Reading mutations in a minibinder for biliverdin reductase B

The starting design is a 63-residue minibinder modelled with its third strand lying alongside a strand of its target, biliverdin reductase B.

Target sequence: MEPGRKLVIFGATGRTGRATLELALEEGFEVTVLARDPAAVAEAVRGQDGVIIVLGTGNDLSPTTVMSDGTRTIVEAMKAQGVRKVVACLSAFLLWDLQKVPPRLLPVTEDHIRMYQILRDSGLDCVCVMPPHIAEELPLTRDYSVSVGASGASRVISTRDLGHFLLRCLGTDRYDGQSVYVCQSYAKE

Starting binder: LSYKLKVLAVIVKERKDGSYEVSIKFETKKGRKRTLRFFVPAKILEQLLENIKKGRPILEIKN

Predicted structure:
Amino acid sequence: MEPGRKLVIFGATGRTGRATLELALEEGFEVTVLARDPAAVAEAVRGQDGVIIVLGTGNDLSPTTVMSDGTRTIVEAMKAQGVRKVVACLSAFLLWDLQKVPPRLLPVTEDHIRMYQILRDSGLDCVCVMPPHIAEELPLTRDYSVSVGASGASRVISTRDLGHFLLRCLGTDRYDGQSVYVCQSYAKE
Amino acid sequence: LSYKLKVLAVIVKERKDGSYEVSIKFETKKGRKRTLRFFVPAKILEQLLENIKKGRPILEIKN
Repeated sequence: MEPGRKLVIFGATGRTGRATLELALEEGFEVTVLARDPAAVAEAVRGQDGVIIVLGTGNDLSPTTVMSDGTRTIVEAMKAQGVRKVVACLSAFLLWDLQKVPPRLLPVTEDHIRMYQILRDSGLDCVCVMPPHIAEELPLTRDYSVSVGASGASRVISTRDLGHFLLRCLGTDRYDGQSVYVCQSYAKE
Repeated sequence: LSYKLKVLAVIVKERKDGSYEVSIKFETKKGRKRTLRFFVPAKILEQLLENIKKGRPILEIKN
């Protein structure tokens, strides 16, 4: 993030969030984190060059509004503070036919759809990243494929490569307003 | 994080609602100085500070 160096990460205690935080600190970002303190959202956003949203419910697949409620609060704070750049992690299921979503994953996917609608309607400079399966055990490779508006060839991305891509999105307007799929590169030869 | 970090300073500010802003200044093994800022509720503050004091991973906070 060459133009600005101040970043707030929402969801930093989760698997992807921790990987993103580690990379951000190594790259020299001044990072703000909220650890379950929703009253601090406006203050955490104030003065930031960018916002990363990696909210989730962990292993809880029951009906939820955690991601959409959190996103709504964040978007309102961004507008109030004049912070326009947001990179949000959603799900590749938003790029696929909903009839193909396993029934047990529909409630979380429905909340991701609500989250997407909030971001799309916000008027902010938003990148909606829609990864496939996110694997904690895979390393940082910096060798991943990016597809705009459609899924790519593989169905996995490491937490570390996903975090790396989220940070790359802050330093460019290339993906603003887009739905972006990111996945591990295949060795085709 | 903590196993790669030398903590240089911890600054704790109480906010009006009784939650806290915690700023951790640290040095990586490569000698780079970094700052991490946390907004945490009071119930988590003691766990966060204990993790820092004992060199544990800072973000291993129970829900």

Binder R37 and F39 pair backbone to backbone with target V31, V33 and A35, while the side chains of binder L36, F38 and F39 rest on the target's surface. At one end of this strand, binder R34 reaches the target helix carrying L25. Beyond the other end lie target R36 and D37.

All structures here are computed, and each mutation's effect is inferred from the modelled interface rather than measured. Every candidate is built on and compared with the template, the best design so far.

Binder R34 hydrogen-bonds to the backbone of target L25 and lies against target G28. If we swap in R34W, is the binder expected to hold on any differently?

Prediction: Yes, it loses some hold, and the template stays. No reliable pose emerges, so the reason is uncertain, but a rigid indole may be unable to reach the backbone as arginine does.

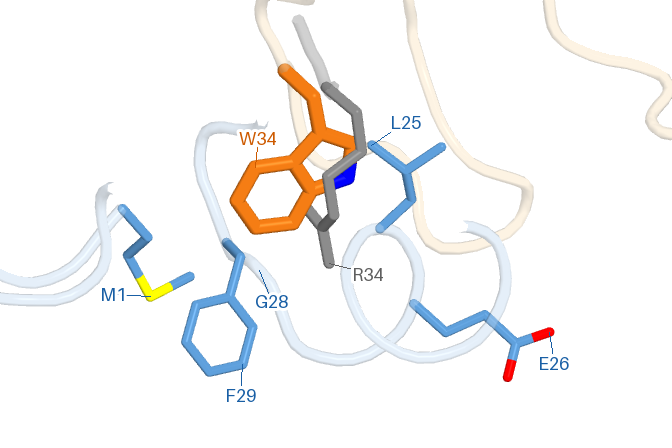
R34W beside target L25, E26 and G28, with the old side chain gray, the new one orange and target residues blue. Dashes in these pictures mark polar contacts in a single prediction; the text follows the consensus of the predictions, so the two can differ.

Binder R37 pairs with target V31 and V33, and both touches and hydrogen-bonds to target T32. What's the verdict on R37N?

Prediction: Favourable, with improved modelled binding. Asparagine keeps those contacts and adds a hydrogen bond to target E30, while binder T35 now pairs with target V31. The shorter side chain may let the strands zip further together. R37N enters the template.

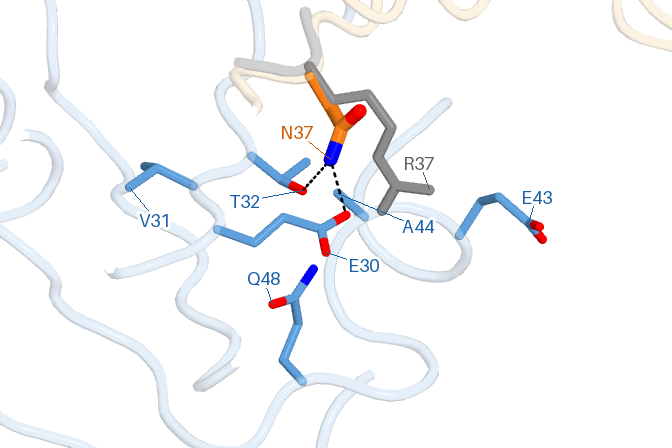
R37N with target E30, V31 and T32.

Binder I44, in the first helix, only grazes target A35 and R36. Does I44F render the modelled binder less effective?

Prediction: No, far more effective. The phenylalanine settles against target R36, binder I61 also meets that arginine, and binder V40 meets target A35. An aromatic face suits arginine's flat, charged group, and the larger residue probably closes a gap. I44F is carried forward.

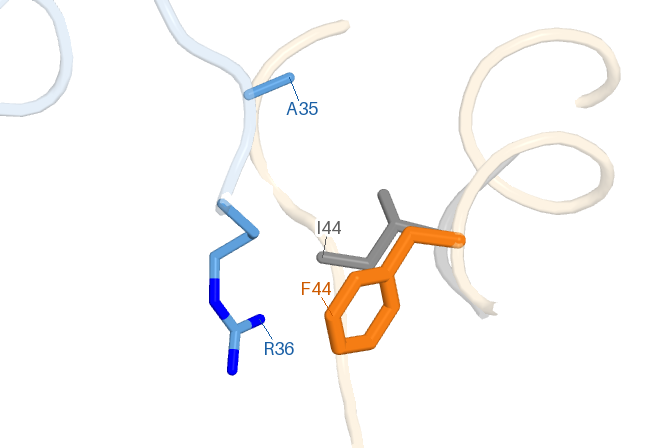
I44F with target A35 and R36.

Binder Y3 has no stable contact, binder R34 now bonds to the backbone of target L25 and E26, and binder L59 rests on target A12 and T13. Assume Y3F, R34E and L59Y are introduced together. Is binding predicted to drop?

Prediction: Yes, sharply. The binder shifts, and none of the new residues keeps hold of the target. Losing the arginine's bonds is a plausible cause, though this candidate cannot separate the mutations.

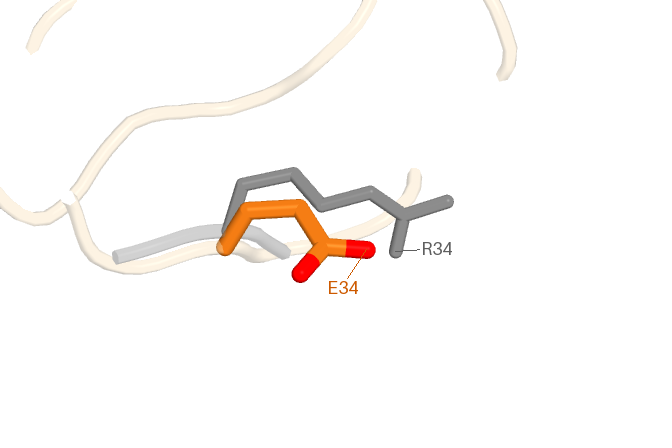
R34E, with the old binder laid onto the new pose and no target residue near enough to draw.

Near the binder's tail, I61 touches target R36 and bonds to it through the backbone, while binder K62 only brushes it. If we swap in I61D and K62E, along with R34L at the contact with target L25 and E26, does the computed hold change?

Prediction: Yes, it weakens greatly. There is no dependable pose to inspect. Leucine's side chain cannot donate hydrogen bonds and aspartate offers little nonpolar surface, so several losses may combine.

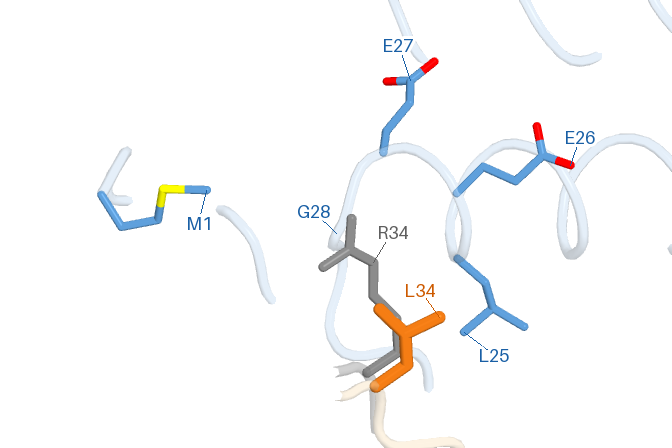
R34L with target L25, E26 and G28.

Binder N37 hydrogen-bonds to target E30 and T32. What's the verdict on the reversal N37R?

Prediction: Unfavourable, with weaker computed binding. Arginine keeps its own strand pairing and the bond to target T32, but loses target E30, and binder T35 lets go of target E30 and V31. Asparagine seems to support longer pairing in this template, and it stays.

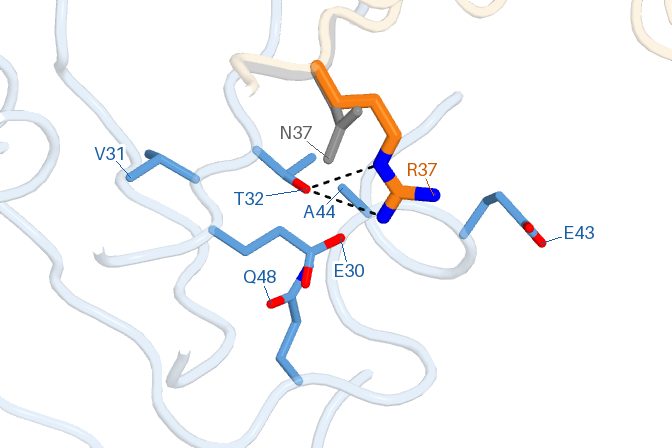
N37R with target E30, V31 and T32.

Binder F26 and R34 both contact target L25, and binder F39 nestles among target T32, L34, A40, E43 and A44. Do F26Q, R34F and F39V together render the modelled binder less effective?

Prediction: Yes, much less effective. The pose moves and none of the three positions retains a lasting contact. Valine probably cannot fill the ring's place between the target's strand and helix, but its share of the loss is unknown.

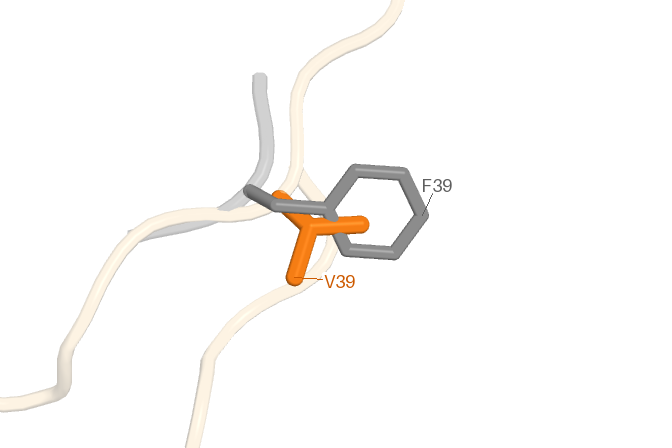
F39V, with the old binder overlaid on the new pose and no target residue within drawing range.

Binder P41, in the loop after the third strand, sits against target R36 and D37. Assume P41N is introduced. Is binding predicted to drop?

Prediction: Yes, steeply. Asparagine only skims target A35, R36 and D37. Binder V40 leaves target A35 and binder I61 loses its bond to target R36, and new polar contacts elsewhere do not compensate. Proline's rigidity likely holds this turn in shape.

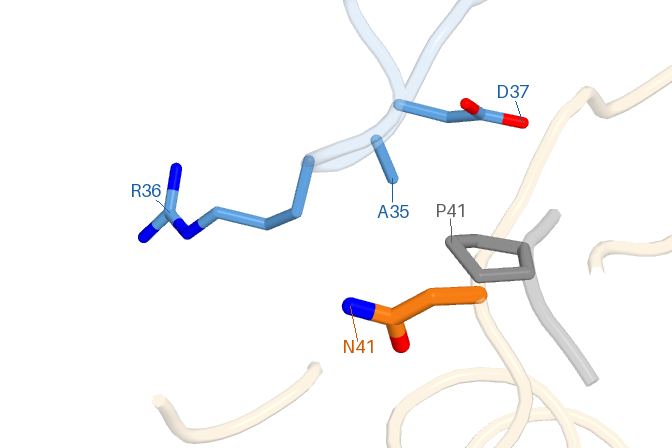
P41N with target A35, R36 and D37.

Binder R15, on the first strand, leans on target E43. If we swap in R15I, is the hold expected to differ?

Prediction: Not really; it is about as before, and the template keeps arginine. Isoleucine touches target E43 too, and binder S19 gains a bond to target D37. Positive charge appears dispensable here.

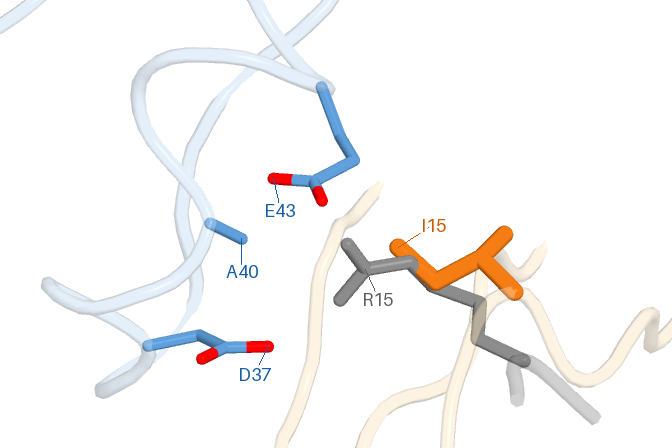
R15I with target D37, A40 and E43.

Binder L1 lies against target L21, in a helix. What's the verdict on L1R?

Prediction: Unfavourable, with weaker expected binding. Arginine finds no stable partner, so the cost may be the loss of a small hydrophobic contact.

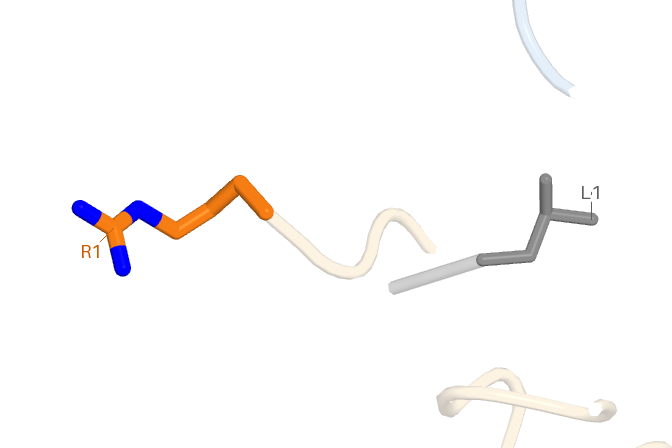
L1R, with the old binder superposed on the new pose and no target residue close enough to show.

Binder N37 bonds to target E30 and T32 from within the paired strand. Does N37Q render the modelled binder less effective?

Prediction: Yes, far less effective. The pose shifts, glutamine makes no lasting contact, and binder T35 loses its pairing. The extra methylene may misplace the amide, though length alone cannot explain it, since the longer arginine stays paired.

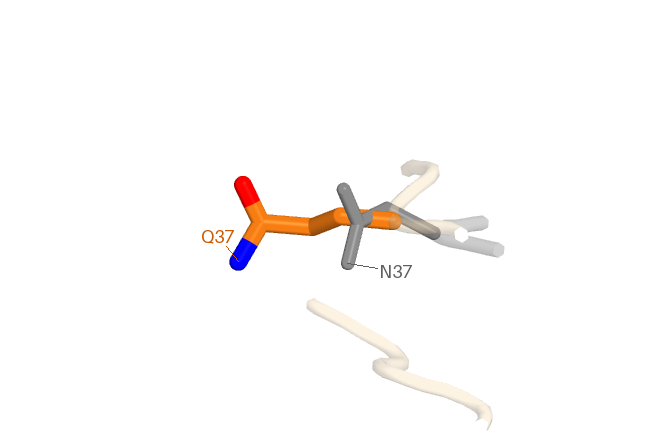
N37Q, with the old binder laid onto the new pose and no target residue near enough to draw.

Binder R34 bonds to the backbone of target L25 and E26 and touches target G28. Assume R34E is introduced alone. Is binding predicted to drop?

Prediction: Yes, by a wide margin. The binder adopts a different pose, with the glutamate disengaged. Glutamate cannot donate hydrogen bonds to the carbonyls at a helix end, and target E26 and E30 may repel it. This mutation could by itself account for the earlier loss alongside Y3F and L59Y.

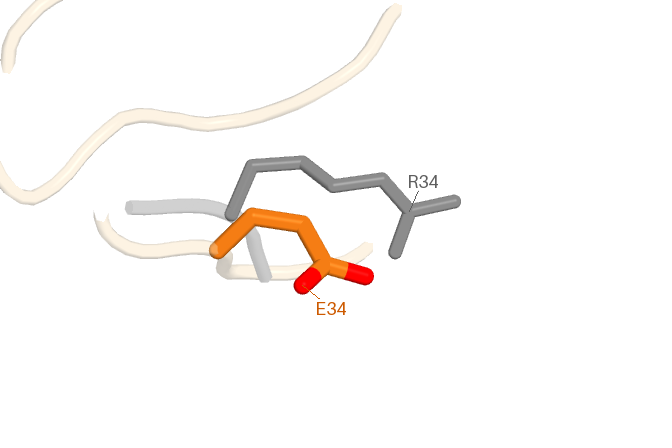
R34E, with the old binder overlaid on the new pose and no target residue within drawing range.

Binder V40 ends the third strand, touching target A35 and bonding through its backbone to target D37. If we swap in V40Y, does the computed hold change?

Prediction: Yes, much of it is lost. No trustworthy pose results, so crowding by the much larger tyrosine is only a reasonable guess.

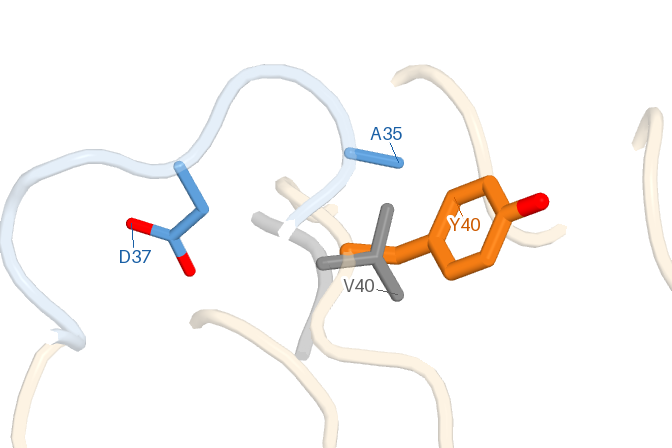
V40Y with target A35 and D37.

Binder F38, in the paired strand, rests on target V33. What's the verdict on F38I?

Prediction: Favourable, with better computed binding. Isoleucine also rests on target V33, while binder L36 and L59 lose touch with target L25 and A12, respectively. The contacts do not explain the gain, though beta-branched residues generally suit strands. F38I joins the template.

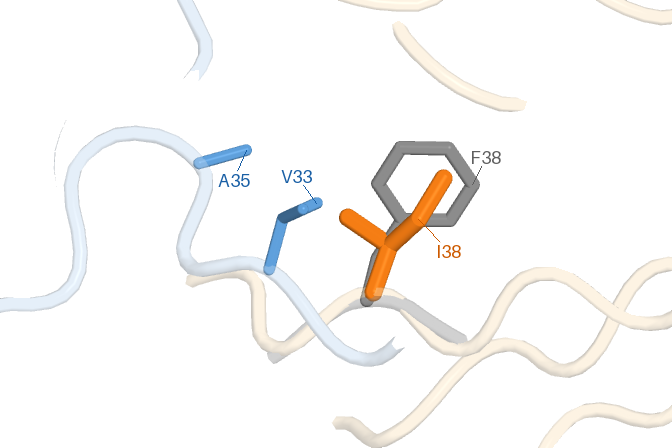
F38I with target V33 and A35.

In this template, binder N37 still bonds to target E30 and T32. Does N37R render the modelled binder less effective here?

Prediction: No, about equally effective, and the template is unchanged. The bond to target E30 goes, but this time binder T35 does not lose its pairing with target V31. That may be why arginine is now tolerated.

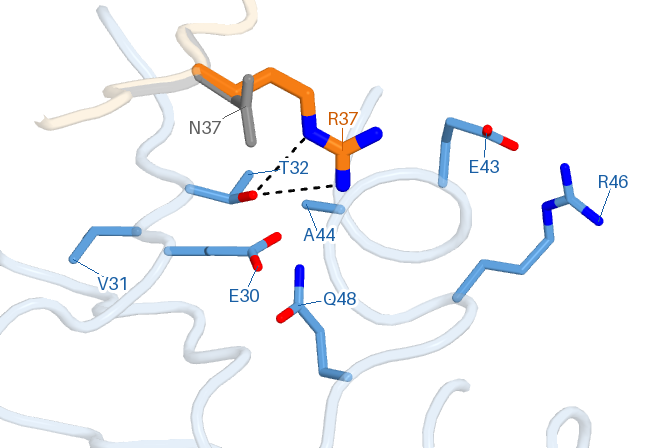
N37R with target E30, V31 and T32.

Binder F26, on the second strand, touches target L25, binder N37 bonds to target E30 and T32, and binder I61's backbone bonds to target R36. Assume F26H, N37R and I61L are introduced. Is binding predicted to drop?

Prediction: No, it is predicted to rise, and all three enter the template. Histidine only brushes target L25, arginine keeps the strand pairing, and leucine keeps the bond to target R36. Binder R15 gains a salt bridge to target E43, and binder R34 trades the backbone of target L25 for that of target G28. Since N37R alone is neutral, the gain probably involves one or both other mutations, but neither can be singled out.

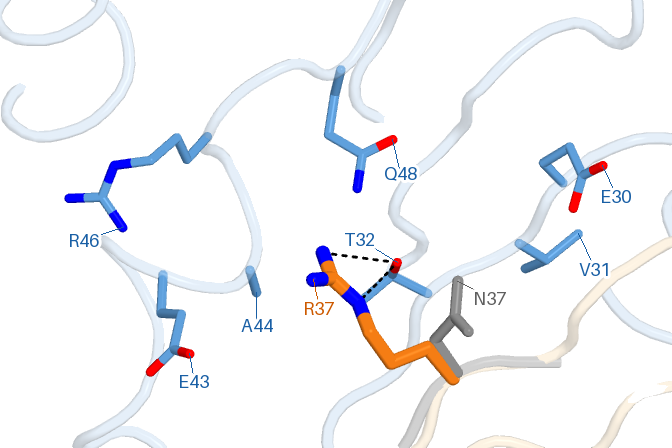
N37R with target E30, T32 and E43.

Binder L1 now only grazes target R18 and E22. If we swap in L1E, is the hold expected to differ?

Prediction: Not really, and leucine stays. Glutamate makes no stable contact, but with the leucine no longer against target L21, there is presumably little to lose.

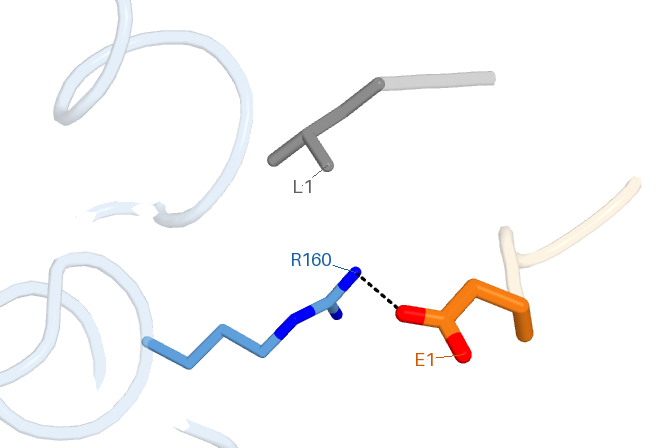
L1E with target R160, the old binder laid onto the new pose.

Binder S19, on the second strand, has no lasting target contact in this template. What's the verdict on S19A?

Prediction: Neutral, with modelled binding about level, so serine stays. Alanine lightly touches target D37, binder V40 meets target A35, and binder R15 moves its salt bridge from target E43 to target D37. The hydroxyl seems to contribute little.

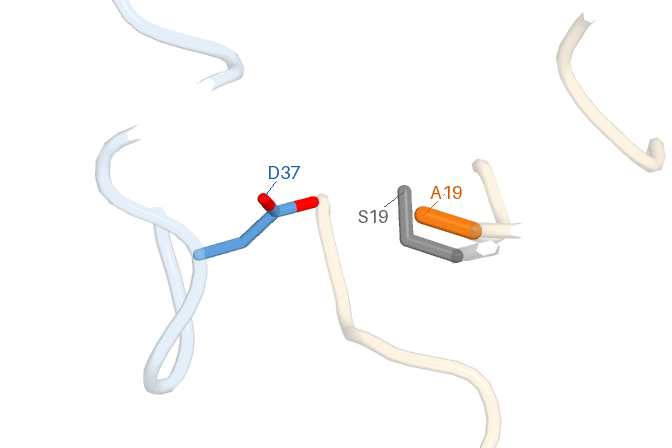
S19A with target D37.

The best design overall carries F26H, F38I, I44F and I61L, with binder position 37 back at arginine. It ranks far above the start, and its interface is predicted with confidence.

Final binder: LSYKLKVLAVIVKERKDGSYEVSIKHETKKGRKRTLRIFVPAKFLEQLLENIKKGRPILELKN

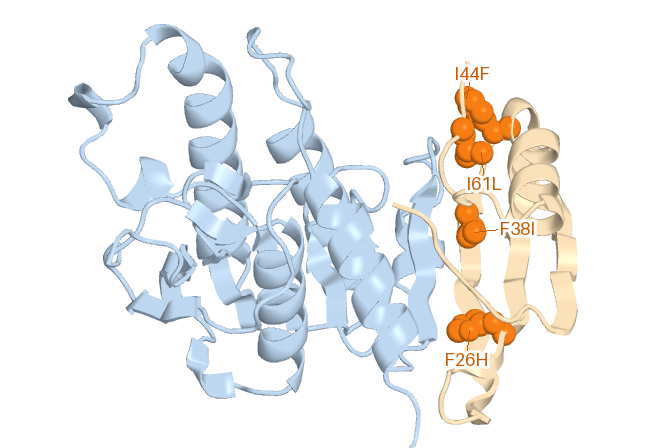
The final complex, with the target pale blue, the binder pale orange and side chains that differ from the start as orange spheres.

Against this target, the predictions favour a binder strand whose positions 35, 37 and 39 pair with target V31, V33 and A35. Isoleucine is preferred to phenylalanine at binder 38, over target V33. Binder 37 takes asparagine or arginine, with asparagine's advantage depending on the surrounding sequence. Every template keeps binder F39 between the target's strand and helix, although that residue is never varied alone.

At one end of the strand, the predictions favour arginine at binder 34, donating hydrogen bonds to the target backbone around L25 to G28. At the other, they favour a compact valine at binder 40, then proline at 41 and phenylalanine at 44, both against target R36. Binder 15 and 19 tolerate the changes tried, and leucine at binder 1 seems to matter only when it packs against the target. The binder mutations they warn against most clearly are glutamate or tryptophan at 34, glutamine at 37, tyrosine at 40 and asparagine at 41.